User: The target is a putative lipoprotein with a Yx(FWY)xxD motif from Pusillimonas noertemannii, possibly only one domain of it.
Target sequence: MTTGKTLFLLLACVGLSGTALAEAPKTQNGHFIDSKGAALYTYDKDTGGKSACTEKCAKNWPPALAEADDTASGDWIFAESHDGKKQWAYKGKPLYLFVKDAKPGDTTGDGAGGVWHLAKP
The binder is a 68-residue minibinder, and this starting design is the first reference.
Starting sequence: MSEEERREFLIEMARDHLEMFREGKGPELPPSERPVRFRRDFFEYVRKHYGRAFTDREIYRAIDVVLQ
The structures and the effects of mutations discussed here are all computed, by predicting each complex and judging its interface, and none is measured. Step 1 makes two mutations in the binder: Glu23 to Trp in the first helix and Tyr45 to Trp in the second. What happens?

Reply: The pair is predicted to be strongly deleterious, so the reference stays as it is. In the reference, the backbone of Glu23 hydrogen-bonds to the target's Lys45. The side chain of Tyr45 hydrogen-bonds to the backbone of the target's Thr108 and packs against Thr108, Gly111 and Ala112. With both tryptophans in place, the model no longer settles on a dependable arrangement, so no new contacts can be read. Trp lacks the hydroxyl of Tyr and is bulkier, which may matter at position 45, but the two mutations can't be separated here.

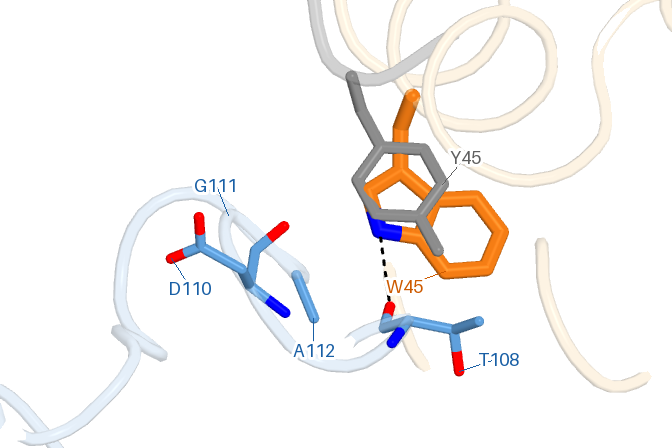
Close-up of Tyr45 to Trp, with the old side chain gray, the new one orange and the target's Thr108, Asp110, Gly111 and Ala112 blue. The close-ups each come from a single predicted structure, whose polar contacts are dashed; the text follows the consensus of the predictions, so the two can differ.

User: Step 2 returns to the reference and changes Met20 to Ala, in the first helix, together with Tyr45 to His. How does that do?

Reply: Strongly deleterious, according to the prediction, and neither mutation is kept. Met20 is a greasy contact in the reference, packing on the target's Trp61, Phe98, Ala112 and Gly113. Ala is much smaller and probably can't fill that space, while His replaces the Tyr45 side chain described above. Again the predicted complex loses its reliable placement, and the blame can't be divided between the two.

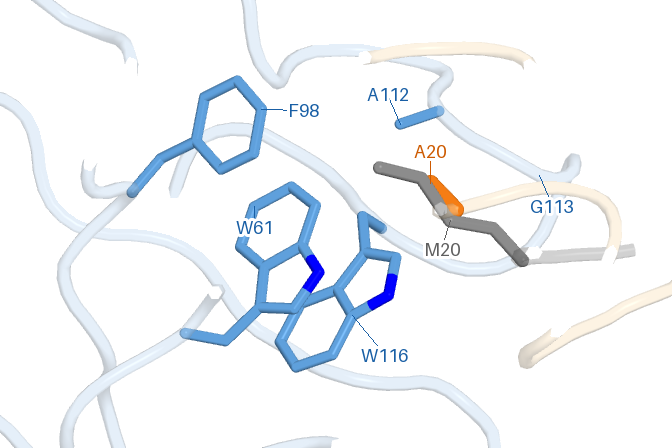
Close-up of Met20 to Ala, with the target's Trp61, Phe98, Ala112, Gly113 and Trp116.

User: Step 3 tests position 45 alone, with Tyr45 to Ala. What is the effect?

Reply: This single mutation is predicted to be strongly deleterious, and the reference is unchanged. Ala can supply neither the side-chain hydrogen bond to the backbone of Thr108 nor the aromatic packing on Thr108, Gly111 and Ala112. Losing both is a likely reason that the model finds no trustworthy pose. Here the effect belongs to position 45 itself.

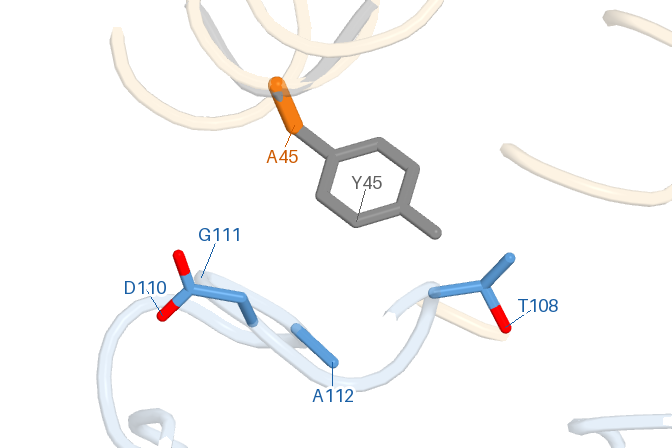
Close-up of Tyr45 to Ala, placed on the reference pose, with the target's Thr108, Asp110, Gly111 and Ala112.

User: Step 4 combines Glu23 to Leu with Lys48 to Tyr, which is in the second helix. Does the reference change?

Reply: No, because the combination is predicted to be strongly deleterious. Lys48 forms a salt bridge with the target's Asp110, and an uncharged Tyr can't replace it. Leu23 also removes a negative charge. The complex has no well-defined predicted pose, so the share of each mutation stays unknown.

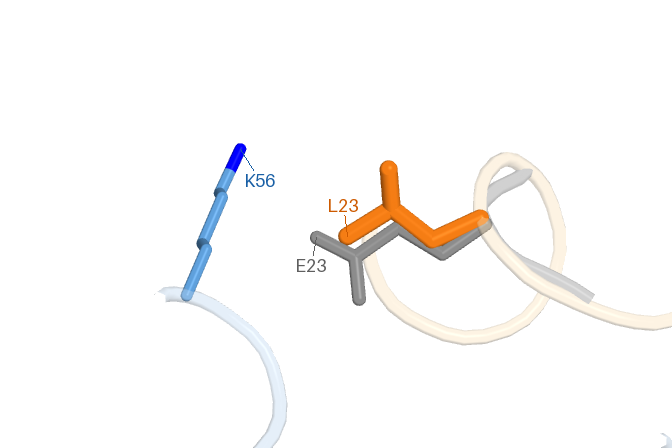
Close-up of Glu23 to Leu, placed on the reference pose, with the target's Lys56.

User: Step 5 makes Asp16 to Glu and Lys25 to Ala, both in the first helix. What then?

Reply: Together they are predicted to be beneficial, and both are carried forward. Glu16 keeps the salt bridge that Asp16 made with the target's Lys100, as expected from its matching charge. Lys25 packed on the target's Gly114 and Val115, whereas Ala25 only grazes Val115. Elsewhere, the binder's Asp41 now packs on Gly114. The contacts don't show which mutation brings the gain.

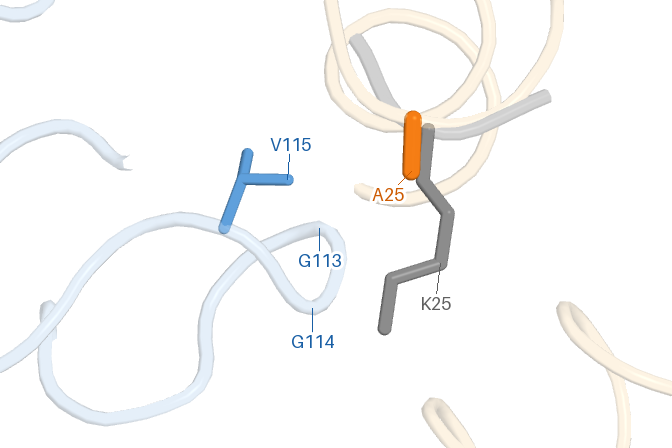
Close-up of Lys25 to Ala, with the target's Gly113, Gly114 and Val115.

User: With Glu16 and Ala25 in the reference, step 6 tries Glu28 to Leu, in the first helix, and Asp41 to Leu, in the second. Is that an improvement?

Reply: It is predicted to be deleterious, so both are dropped. Glu28 has only slight contact with the target's Lys45, and Leu28 has none that lasts. Leu41 still packs on Gly114, as Asp41 did, but the binder's Tyr45 loses its packing on the target's Asp110. Putting two greasy side chains in place of charged ones may be part of the cost, though which one matters more is unclear.

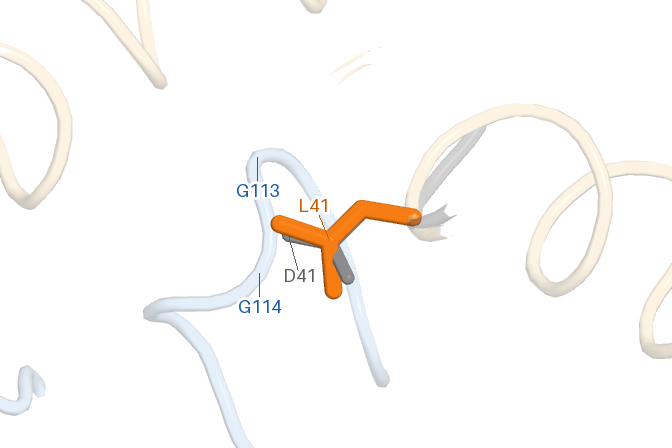
Close-up of Asp41 to Leu, with the target's Gly113 and Gly114.

User: Step 7 is His17 to Asn, in the first helix. What does it do?

Reply: The mutation is predicted to be beneficial, and Asn17 joins the reference. His17 was packing on the target's Ala112. Asn17 instead uses its side chain to hydrogen-bond to the backbone of Gly113, and the binder's Phe21 gains packing on that same glycine. A small polar side chain seems to suit this exposed stretch of backbone.

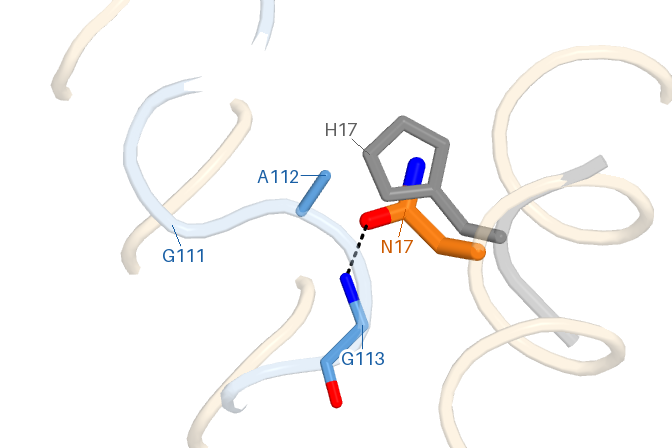
Close-up of His17 to Asn, with the target's Gly111, Ala112 and Gly113.

User: Step 8 pairs Glu16 to His with Lys48 to Arg. How does the pair fare?

Reply: It is predicted to be strongly deleterious, and the reference holds. Arg48 keeps the packing and salt bridge with Asp110 and adds a side-chain hydrogen bond to that residue's backbone. His16, however, merely packs on Lys100 where Glu16 made a salt bridge. Asn17 loses its bond to Gly113, and the binder's Glu19 loses its salt bridge with the target's Lys56, although Glu28 gains packing on Lys45. The losses lie mostly around the first helix, which hints at His16 without proving it.

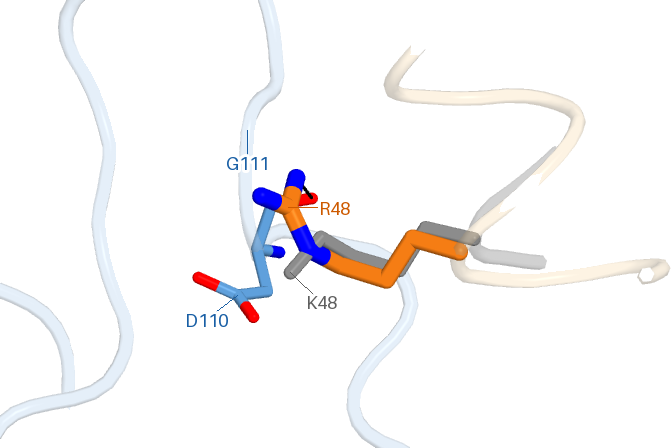
Close-up of Lys48 to Arg, with the target's Asp110 and Gly111.

User: Step 9 changes position 16 by itself, Glu16 to Trp. What is predicted?

Reply: A deleterious effect, so Glu16 remains. Trp16 packs on the target's Phe98, Lys100 and Ala112, but the salt bridge with Lys100 is gone. So are the Asn17 bond to Gly113, the Glu19 salt bridge with Lys56 and the packing of Met20 on Phe98; Glu28 again gains packing on Lys45. The extra aromatic surface apparently doesn't repay the lost charge pairing and the disturbance around it.

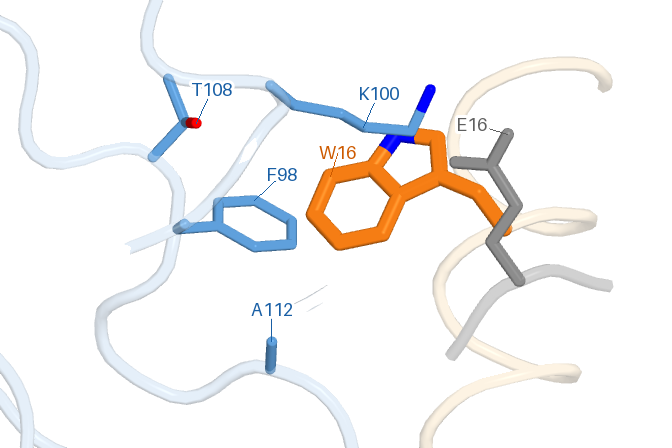
Close-up of Glu16 to Trp, with the target's Phe98, Lys100, Thr108 and Ala112.

User: Step 10 is Lys48 to Glu, alone. And the outcome?

Reply: Reversing this charge is predicted to be deleterious, and Lys48 stays. Lys48 packs on Asp110 and forms a salt bridge with it. Glu48 still packs there, but now two negative charges sit close together, and their repulsion is a plausible reason for the loss.

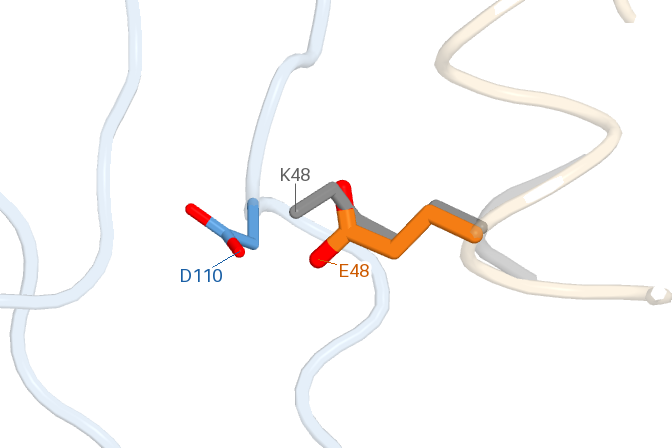
Close-up of Lys48 to Glu, with the target's Asp110.

User: Step 11 goes back to position 41, with Asp41 to Asn. Does it help?

Reply: Yes, it is predicted to be beneficial, and Asn41 enters the reference. Asn41 packs on the target's Gly114 just as Asp41 did. The mutation removes a negative charge while keeping a polar side chain of similar size, but the contacts themselves don't explain the gain.

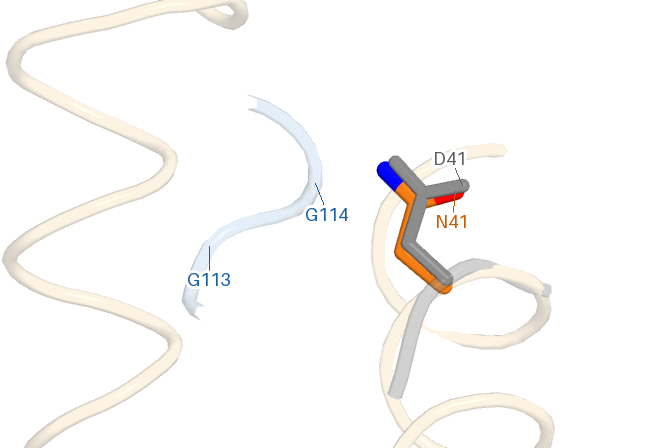
Close-up of Asp41 to Asn, with the target's Gly113 and Gly114.

User: Step 12 makes one mutation, Glu23 to Thr. What follows?

Reply: Thr23 is predicted to be strongly deleterious and is not kept. The backbone of residue 23 still hydrogen-bonds to Lys45, so that contact can't account for the result. The side chain must matter in some other way. Perhaps the negative charge of Glu suits a region containing the target's Lys45 and Lys56, but no listed contact confirms this.

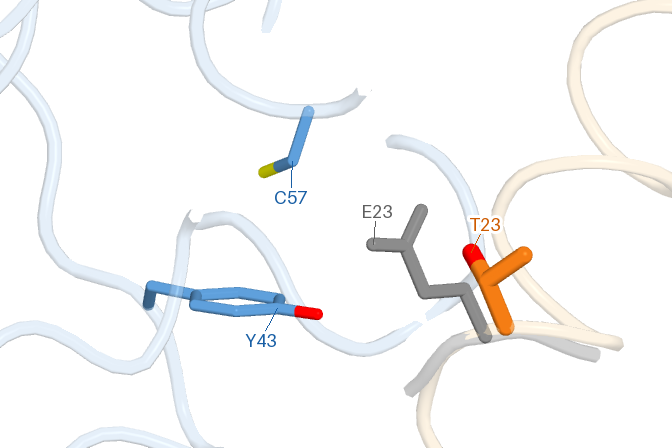
Close-up of Glu23 to Thr, with the target's Tyr43 and Cys57.

User: Step 13 combines Gly24 to Glu, in the first helix, with His49 to Tyr, in the second. How does the reference compare?

Reply: The reference remains ahead, since this pair is predicted to be strongly deleterious. Gly24 lies lightly against the target's Tyr43, Lys45 and Val115, where a much larger Glu may be hard to fit. The side chain of His49 packs on Thr108 and hydrogen-bonds to the backbone of Asp110. With both mutations the predicted placement becomes unreliable, and the two effects can't be told apart.

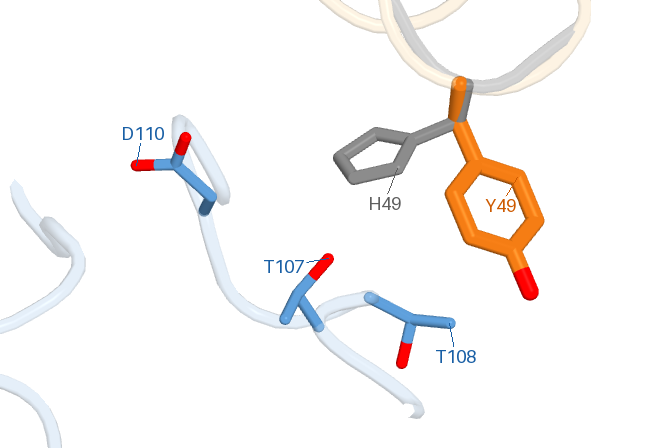
Close-up of His49 to Tyr, placed on the reference pose, with the target's Thr107, Thr108 and Asp110.

User: Step 14 is Met20 to Thr, on its own. What changes?

Reply: The mutation is predicted to be deleterious, so Met20 is retained. It packs on Trp61, Phe98 and Ala112 in the current reference, whereas Thr20 packs only on Gly113. A shorter, more polar side chain is probably a poor substitute beside those aromatic residues.

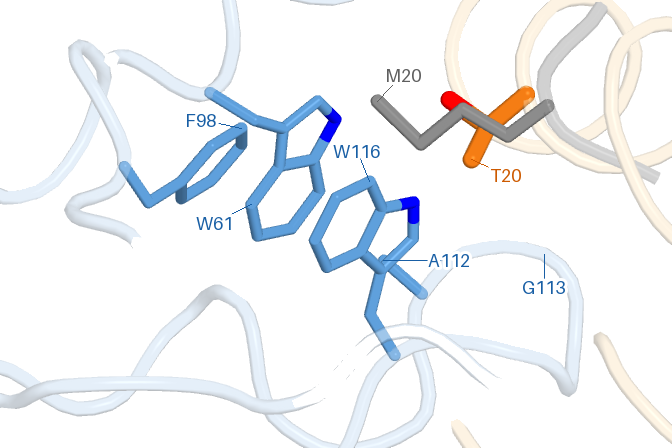
Close-up of Met20 to Thr, with the target's Trp61, Phe98, Ala112, Gly113 and Trp116.

User: Step 15 brings Glu19 to Gln and Glu23 to Tyr together, both in the first helix. What is the result?

Reply: Another strongly deleterious prediction, and neither is adopted. Gln19 has no charge to pair with Lys56, and it holds no lasting contact with the target. Tyr23 keeps the backbone hydrogen bond to Lys45. Position 23 already proved sensitive alone with Thr, so the loss can't be pinned on Gln19.

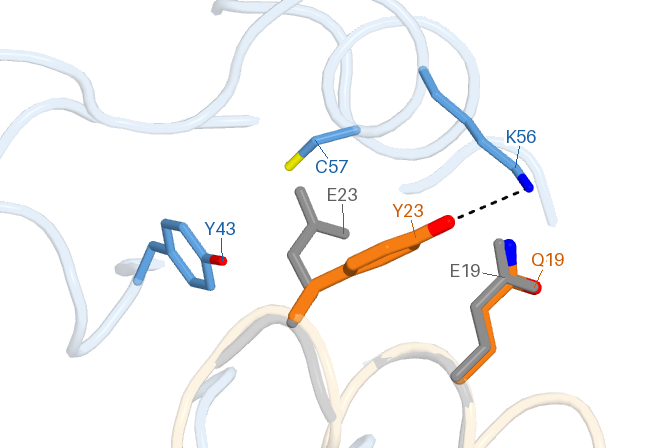
Close-up of Glu23 to Tyr and Glu19 to Gln, with the target's Tyr43, Lys56 and Cys57.

User: Step 16 is Glu3 to Leu, near the start of the first helix. Does it matter?

Reply: It is predicted to be neutral, and the reference keeps Glu3. Neither side chain has a lasting contact with the target, which fits the absence of any real effect.

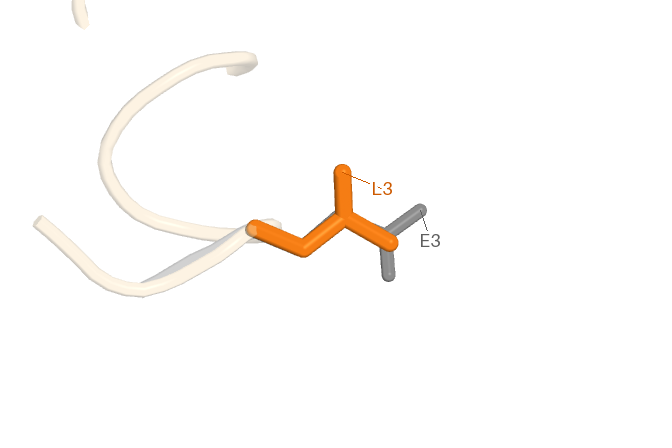
Close-up of Glu3 to Leu, where no target residue is close enough to be drawn.

User: Step 17 tests position 49 alone, with His49 to Gln. What is predicted?

Reply: Essentially no change: the mutation is predicted to be neutral, and His49 stays. Gln49 still packs on Thr108 and hydrogen-bonds to the backbone of Asp110, adding a similar bond to the backbone of Thr107. Both side chains are polar and can form hydrogen bonds, which may be why they are interchangeable here.

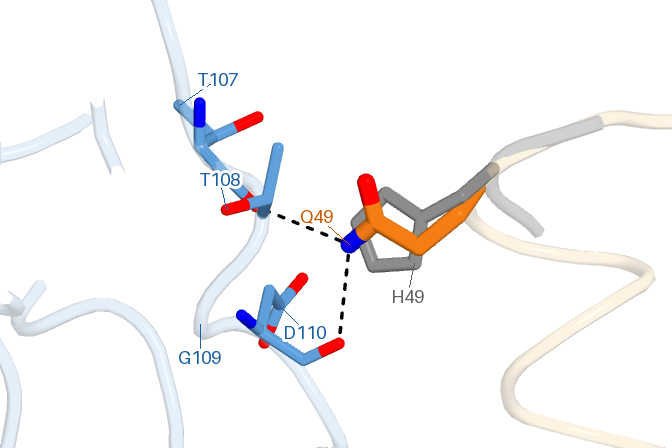
Close-up of His49 to Gln, with the target's Thr107, Thr108, Gly109 and Asp110.

User: Which design is the overall best, and how does it differ from the start?

Reply: It is the reference set at step 11, carrying Asp16 to Glu, His17 to Asn, Lys25 to Ala and Asp41 to Asn. It is predicted to be far better than the starting design, with a confidently modelled interface, though whether it really binds is unknown.
Final sequence: MSEEERREFLIEMARENLEMFREGAGPELPPSERPVRFRRNFFEYVRKHYGRAFTDREIYRAIDVVLQ

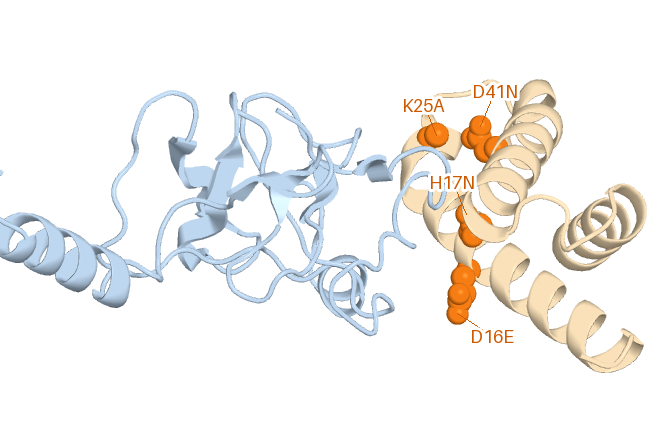
The whole final complex, with the target pale blue, the binder pale orange and the side chains that differ from the start shown as orange spheres.

User: What, then, does this target want from a binder?

Reply: The predictions favor charge pairing at the edges of the interface. Position 16 wants a negative side chain facing the target's Lys100, and even a well-packed Trp is no substitute. Position 48 wants a positive one facing Asp110; Glu is unfavorable there, while Arg keeps the pairing but was tested only beside another mutation. Glu19 pairs with Lys56 and is worth keeping, although its own weight was never isolated.

Between these charges, position 20 needs a long, greasy side chain such as Met against Trp61, Phe98 and Ala112. Position 45 needs Tyr, which combines aromatic packing with a hydrogen bond to the backbone of Thr108. Ala fails there alone, and Trp and His fail in company.

Along the target's glycine-rich loop, small polar side chains do well: Asn at 17 and at 41. Leu at 41 came out worse, but only alongside a second mutation. Position 49 accepts His or Gln. Glu23 is best left alone, since every replacement tried does badly, though only Thr was tested by itself and the reason remains uncertain. Position 3, away from the target, offers little to gain.